# Reshaping a nanobody against a Burkholderiales transcriptional regulator

The nanobody covers a surface made of two helical stretches, an adjoining loop and the C-terminal tail of its target, a transcriptional regulator from Burkholderiales.

Target sequence: MSAMSNTPHPIDRAAALLGGRAAMAQRLGVTPAALGNWKVRGVPIEHCPAIERLTDRAVNRPALRPDDWQQIWPELAASQPTGAGQEVANA

Starting nanobody: QVQLVESGGGLVQAEGSLRLSCLVSGDVSNPIVMGWYRQAPGKQREFVARITFLDEITYADSVRGRFTISKDNSKKTLYLQMGSLQPEDTAVYYCRLFMERAYWGQGTQVTVSS

Structure prediction before any mutation:
């Protein structure tokens, strides 16, 4: 395992929050094997918003696609506050 | 259904302390995030603090160092220890639990007088 020594992969964080790999896969409509593949090949763009929503942004799109999220979702880069930010709760 | 009941609010002098509690009841399966929000008169509801069920904690900048969030899973209770309170901390404080969607409490009033 070559990721950050103290930082689990965002897929592993999301799985832990969602009750395990199988539960996460079921919520997303994919197989548990697909989640493992995403750790190696990258998280598919189309699944990132769902993971963000399911985890209440604890695992957000920038975390899931750290190398290219600005290109994929430029609207997200334009709306981010500086530093640790204030969140406005939605109903 | 899930219910959240906040308690511990009240009137306190500036520089004082309060501890808010949020009791969670009902069918809680696979909770993800709990947190505190507040809404002062005429303002939008704003984030105060959150804790994930992996124990990852985040605070709003305005309360960092003064407030401490914690949870007790055995008591199904979320806490907010508030210290060094100032008049601008006056607000209704809401507990929030996220599972498949957000659940909110009814709120508890905190009033800080000078």
């Amino acid at each position: 395992m070559s990721a950050m020594s103290n930082t689990p992969h965002p897929i592993d964080r999301a799985a832990a929050l969602l009750g395990g790999r199988a539960a996460m896969a079921q919520r997303l409509g994919v197989t548990p094997a697909a989640l493992g593949n995403w750790k190696v090949r990258g998280v598919p763009i189309e699944h990132c918003p769902a993971i963000e929503r399911l985890t209440d942004r604890a695992v957000n799109r920038p975390a899931l696609r750290p190398d290219d999220w600005q290109q994929i979702w430029p609207e997200l880069a334009a709306s981010q506050p500086t530093g640790a930010g204030q969140e406005v709760a939605n109903a | 259904q899930v219910q959240l009941v906040e308690s511990g609010g009240g009137l306190v002098q500036a520089e004082g302390s309060l501890r808010l509690s949020c009791l969670v009841s009902g069918d809680v399966s696979n909770p993800i995030v709990m947190g505190w929000y507040r809404q002062a008169p005429g303002k939008q509801r704003e984030f105060v603090a959150r804790i994930t069920f992996l124990d990852e904690i985040t605070y709003a900048d305005s309360v960092r160092g003064r407030f401490t969030i914690s949870k007790d899973n055995s008591k199904k209770t979320l806490y907010l220890q508030m210290g060094s309170l100032q008049p601008e901390d006056t607000a209704v404080y809401y507990c929030r639990l996220f599972m498949e969607r957000a659940y909110w409490g009814q709120g508890t009033q905190v009033t800080v007088s000078s």

Numbering runs sequentially along each chain, not by an antibody scheme. All structures and outcomes here come from computer prediction, not measurement.

At the start, the binder's CDR loops meet target Arg13, Ala16, Leu17, Thr55 and Asp56, while its framework lies along the tail from Gln86 to Ala89. Each candidate swaps binder residues in the best design so far, called the reference.

## Candidate 1: F53K

Q: Would the F53K variant bind the target better or worse than the reference?

A: Worse, by prediction. Binder Phe53, in CDR2, only grazes target Leu17, and with lysine the model cannot place the nanobody confidently. So faint a contact does not explain the loss. The starting design remains the reference.

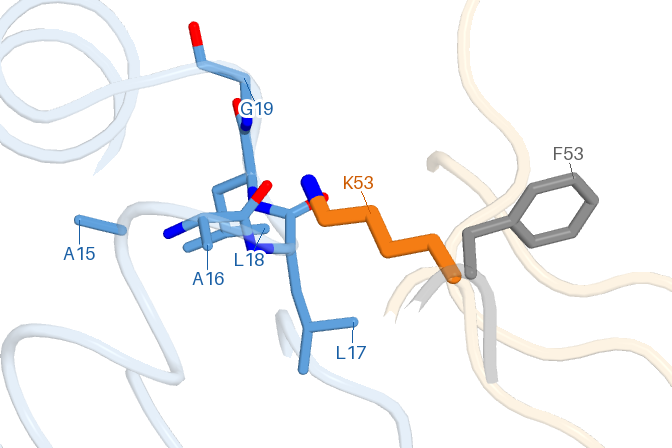
F53K overlaid on the reference pose near target Ala16, Leu17 and Gly19, with the old side chain gray, the new one orange and target residues blue. The close-ups each come from a single predicted structure, whose polar contacts are dashed; the text follows the consensus of the predictions, so the two can differ.

## Candidate 2: V33T

Q: Evaluate V33T: better binder, worse binder, or equivalent?

A: A far worse binder, the model predicts. Binder Val33, in CDR1, brushes target Thr55, Asp56 and Ala58; the variant has no reliable pose. Threonine has valine's shape but trades a methyl for a hydroxyl, which may be costly to bury here. The swap is dropped.

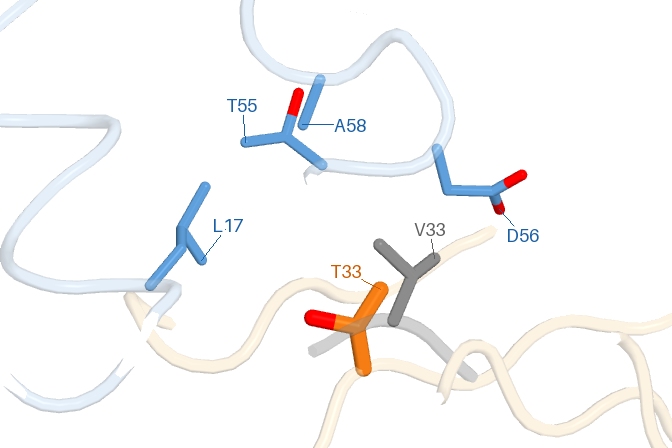
V33T overlaid on the reference pose beside target Thr55, Asp56 and Ala58.

## Candidate 3: E100G

Q: What is the impact of E100G on binding strength?

A: Predicted binding strength increases. Binder position 100, in CDR3, makes no lasting target contact with either residue. Elsewhere, binder Val33 settles against target Asp56, and binder Phe47 loses its backbone hydrogen bond to target Glu87. The benefit seems indirect, perhaps from a more flexible loop or the loss of a negative charge. This becomes the reference.

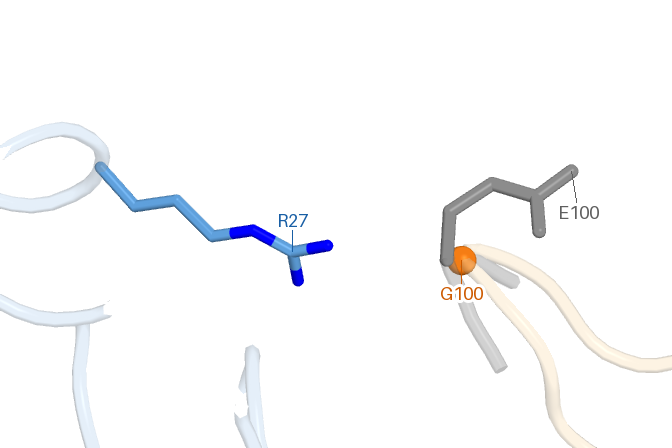
E100G, shown with target Arg27.

## Candidate 4: R50F and E56K

Q: In deciding what to keep, should we expect R50F with E56K to bind worse than the reference?

A: Yes, far worse in the prediction. In the reference, these CDR2 residues form salt bridges, binder Arg50 with target Glu87 and binder Glu56 with target Arg13. The variant cannot be placed with confidence. Phenylalanine removes one charge and lysine reverses the other, so either could be responsible. Neither is kept.

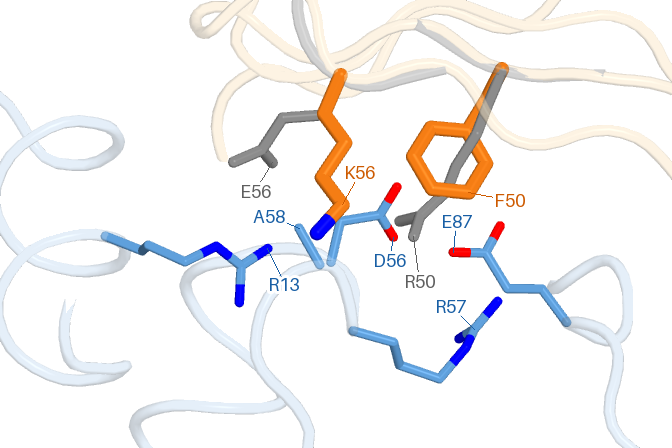
R50F and E56K overlaid on the reference pose, with target Arg13, Asp56 and Glu87.

## Candidate 5: I32V

Q: In the model, does I32V tighten or loosen the complex?

A: Neither; the modelled complex is about as tight as before. Binder Ile32, in CDR1, rests against target Leu17 and Thr55, and valine reaches both. A branched hydrophobic side chain one carbon shorter apparently suffices. With no gain, the reference keeps isoleucine.

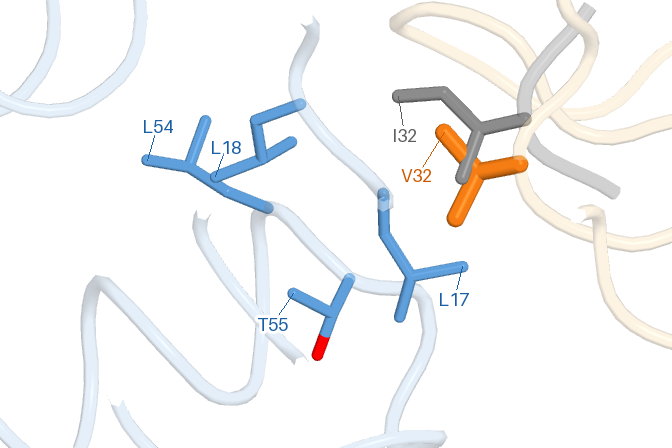
I32V beside target Leu17, Leu18, Leu54 and Thr55.

## Candidate 6: E56P

Q: How does E56P affect recognition of the target?

A: Predicted recognition suffers badly. Binder Glu56 pairs with target Arg13, whereas the proline variant finds no convincing pose. Proline cannot form that salt bridge and also restricts the backbone, and either effect could unsettle CDR2. Glutamate stays.

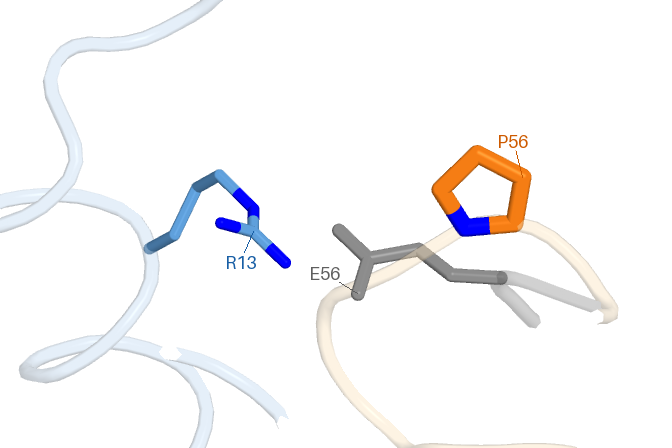
E56P overlaid on the reference pose, with target Arg13.

## Candidate 7: I32V and L54M

Q: Would I32V with L54M bind better or worse than the reference?

A: Far worse, by prediction. Binder Ile32 lies against target Leu17 and Thr55, and binder Leu54, in CDR2, against Ala16 and Leu17. The model cannot settle on a pose for the variant. Since I32V alone is tolerated, suspicion falls on the methionine. The pair is dropped.

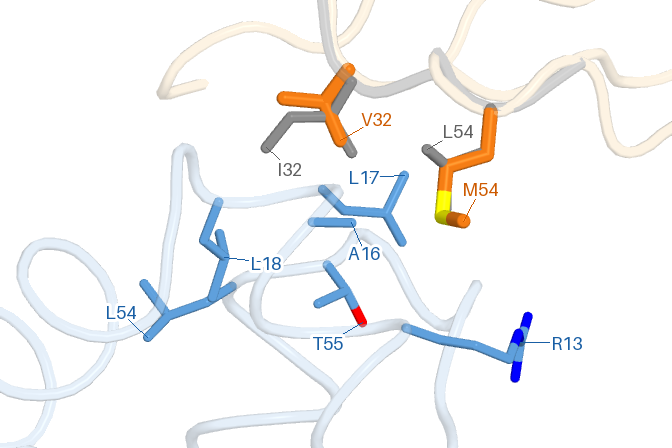
I32V and L54M overlaid on the reference pose around target Ala16, Leu17 and Thr55.

## Candidate 8: I32V and Y59H

Q: Evaluate I32V with Y59H: better binder, worse binder, or equivalent?

A: About equivalent in the model, although the pose shifts. Binder Val32 again holds target Leu17 and Thr55. Binder position 59, in CDR2, has no persistent target contact as tyrosine or histidine, which may be why it tolerates the change. The reference stands.

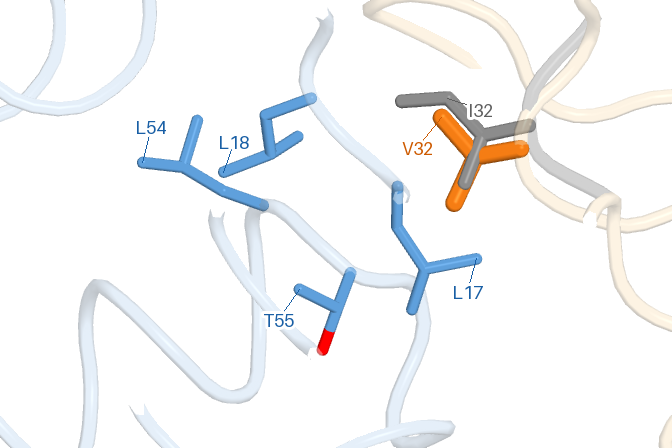
I32V with target Leu17, Leu18, Leu54 and Thr55.

## Candidate 9: T52I

Q: What does T52I do to binding strength?

A: Predicted binding strength falls sharply. Binder Thr52, in CDR2, lightly touches target Leu17 and Ala58; with isoleucine, the placement becomes uncertain. A nonpolar neighbourhood might seem to invite isoleucine, but there may be too little room, or the hydroxyl may help shape the loop. Threonine stays.

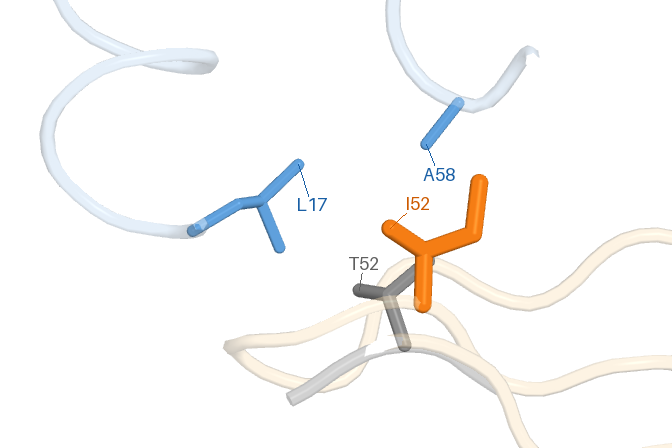
T52I overlaid on the reference pose near target Leu17 and Ala58.

## Candidate 10: F98R

Q: Should we expect the F98R variant to bind worse than the reference?

A: Yes, the model rates it far worse. Binder Phe98, in CDR3, presses against target Asp56, and the arginine variant has no dependable pose. Arginine could in principle pair with aspartate, but binder Arg96 already does so. The ring's packing is probably worth more than a second positive charge. The swap is dropped.

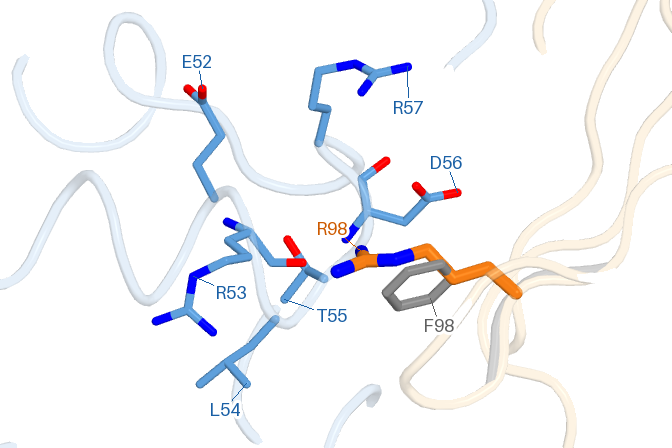
F98R overlaid on the reference pose beside target Glu52 through Arg57.

## Candidate 11: E56D

Q: In the model, does E56D tighten or loosen the complex?

A: It loosens the modelled complex. The salt bridge from binder Glu56 to target Arg13 fades to a glancing contact, although binder Phe53 now sits more firmly on target Leu17. Aspartate keeps the charge but is one carbon shorter, which probably makes Arg13 harder to reach. Glutamate stays.

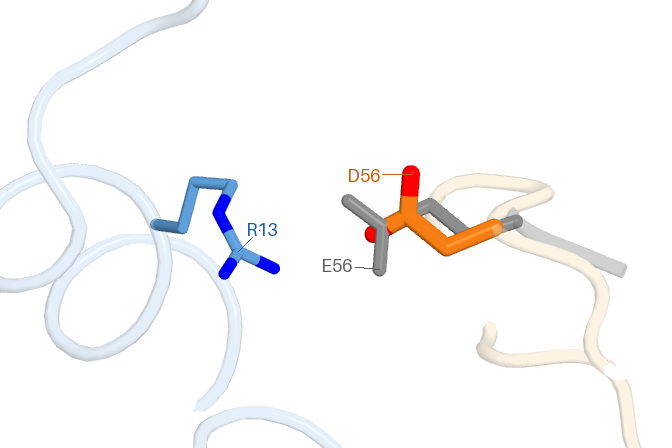
E56D, shown with target Arg13.

## Candidate 12: L54M

Q: How does L54M alone affect recognition of the target?

A: Predicted recognition suffers greatly. Binder Leu54 nestles against target Ala16 and Leu17, and methionine leaves the pose in doubt. This swap alone is thus enough to account for candidate 7. Both side chains are hydrophobic, so leucine's branched shape probably fits this helix better than a longer, flexible chain. Leucine stays.

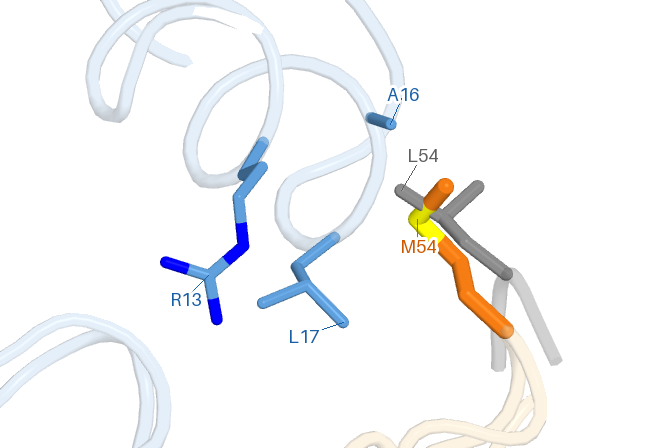
L54M near target Arg13, Ala16 and Leu17.

## Candidate 13: P31A and T58E

Q: Would P31A with T58E bind better or worse than the reference?

A: Better, by prediction. Binder position 31, in CDR1, has no steady target contact before or after. At binder position 58, in CDR2, threonine likewise has none, while glutamate just reaches target Gln86. That slim contact hardly explains the gain, and alanine may instead relax CDR1. Neither swap can be credited alone, and both enter the new reference.

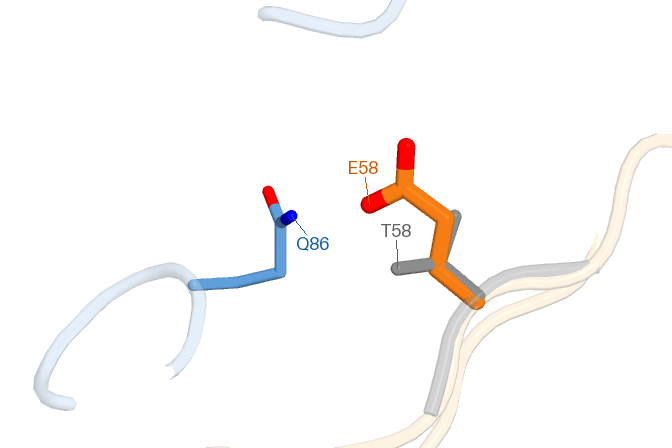
T58E, shown with target Gln86.

## Candidate 14: E56D

Q: Evaluate E56D in this new reference: better binder, worse binder, or equivalent?

A: A far worse binder, the model predicts. This time binder Asp56 keeps the salt bridge to target Arg13, but binder Ile32 loses its packing against target Thr55. Taken with candidate 11, this suggests that the shorter side chain either misses the arginine or reaches it at a cost elsewhere. Glutamate stays.

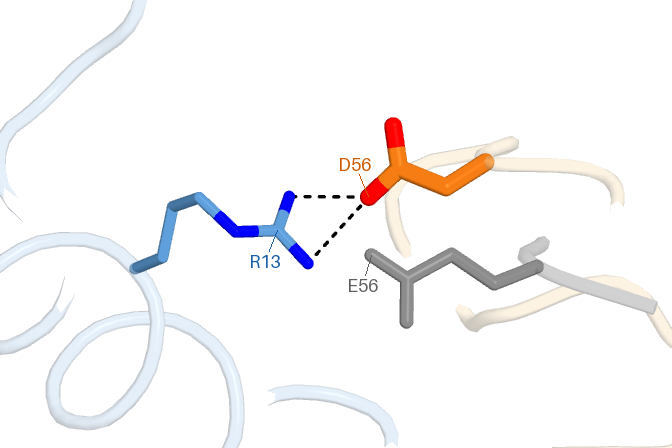
E56D, shown with target Arg13.

## Candidate 15: R50M and E58T

Q: What is the impact of R50M with E58T on binding strength?

A: Predicted binding strength drops steeply. In the current reference, binder Arg50 hydrogen-bonds to the backbone of target Asp56 and Arg57, and binder Glu58 skims target Gln86. The variant yields no trustworthy pose. Methionine cannot donate those bonds, and earlier references tolerate Thr58, so R50M is the likelier cause, though it is not tested alone. Both swaps are dropped.

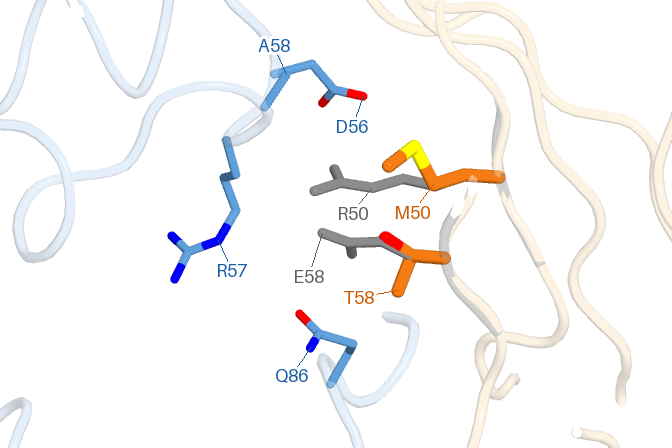
R50M and E58T overlaid on the reference pose, with target Asp56, Arg57 and Gln86.

## Candidate 16: R96W

Q: Should we expect the R96W variant to bind worse than the reference?

A: Yes, far worse in the prediction. Binder Arg96, in CDR3, forms a salt bridge with target Asp56, and with tryptophan the model finds no secure placement. The bulky, neutral ring probably leaves that aspartate without a charged partner and may crowd the site. Arginine stays.

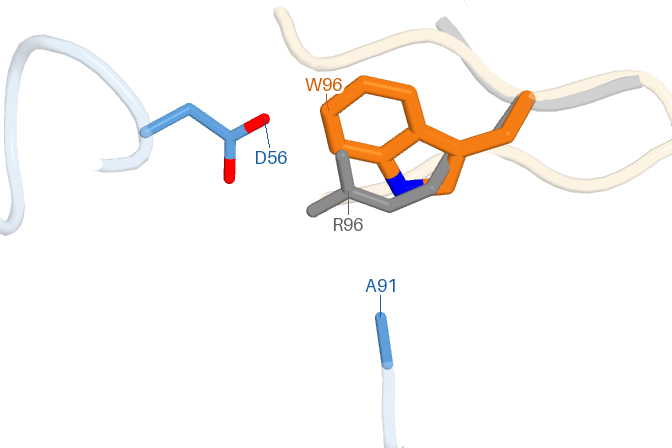
R96W overlaid on the reference pose, with target Asp56 and Ala91.

## Candidate 17: F53K

Q: In the model, does F53K tighten or loosen the current reference's complex?

A: It tightens the modelled complex. Where binder Phe53 only grazes target Leu17, lysine lies against it and hydrogen-bonds to its backbone. Lysine suits such a helix end, offering a hydrocarbon stem for packing and an amino group for an exposed carbonyl. The same swap loses in candidate 1, so its benefit apparently depends on one or more of the changes adopted since. This becomes the reference.

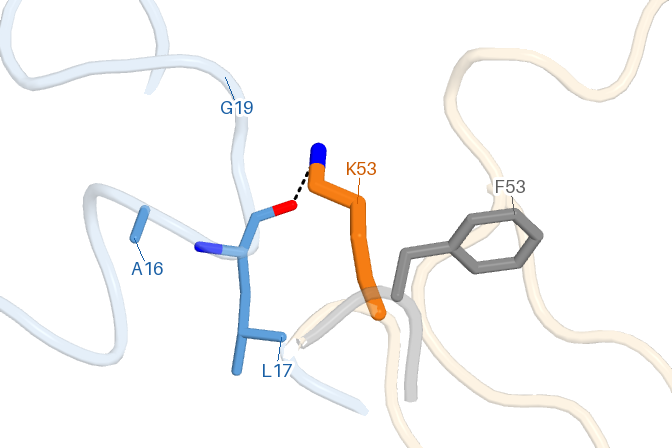
F53K beside target Ala16, Leu17 and Gly19.

## The resulting design

Candidate 17 is the best overall, carrying P31A, F53K, T58E and E100G. It is predicted to bind far better than the starting design, with moderate confidence in the modelled interface.

Final nanobody: QVQLVESGGGLVQAEGSLRLSCLVSGDVSNAIVMGWYRQAPGKQREFVARITKLDEIEYADSVRGRFTISKDNSKKTLYLQMGSLQPEDTAVYYCRLFMGRAYWGQGTQVTVSS

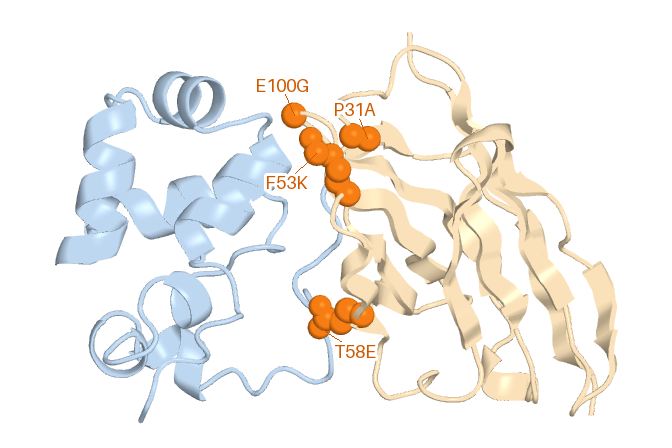
The final complex, with the target pale blue, the binder pale orange and side chains that differ from the start as orange spheres.

## What this target wants

The predictions favor a binder that holds two patches. At the helix bearing target Arg13, Ala16 and Leu17, they favor leucine at binder position 54, isoleucine or valine at 32, and glutamate at 56 to reach the arginine. Lysine at 53 adds a backbone hydrogen bond, but helps only in the later background.

Around target Asp56, they favor binder Arg96 for the salt bridge, Arg50 for hydrogen bonding to the backbone, and nonpolar Val33 and Phe98 for packing. Contacts with the target's tail are more changeable, ending with binder framework Trp104 against target Ala89 and Asn90. Binder Gly100 and the Ala31 and Glu58 pair are favored despite little or no direct contact.

The predictions argue against removing the charges at binder positions 50, 56 and 96, though the evidence for 50 comes only from paired swaps. They also disfavor T52I and F98R, and even the seemingly mild V33T, L54M and E56D. In the model, this surface asks for the right length and shape of side chain as well as the right chemistry.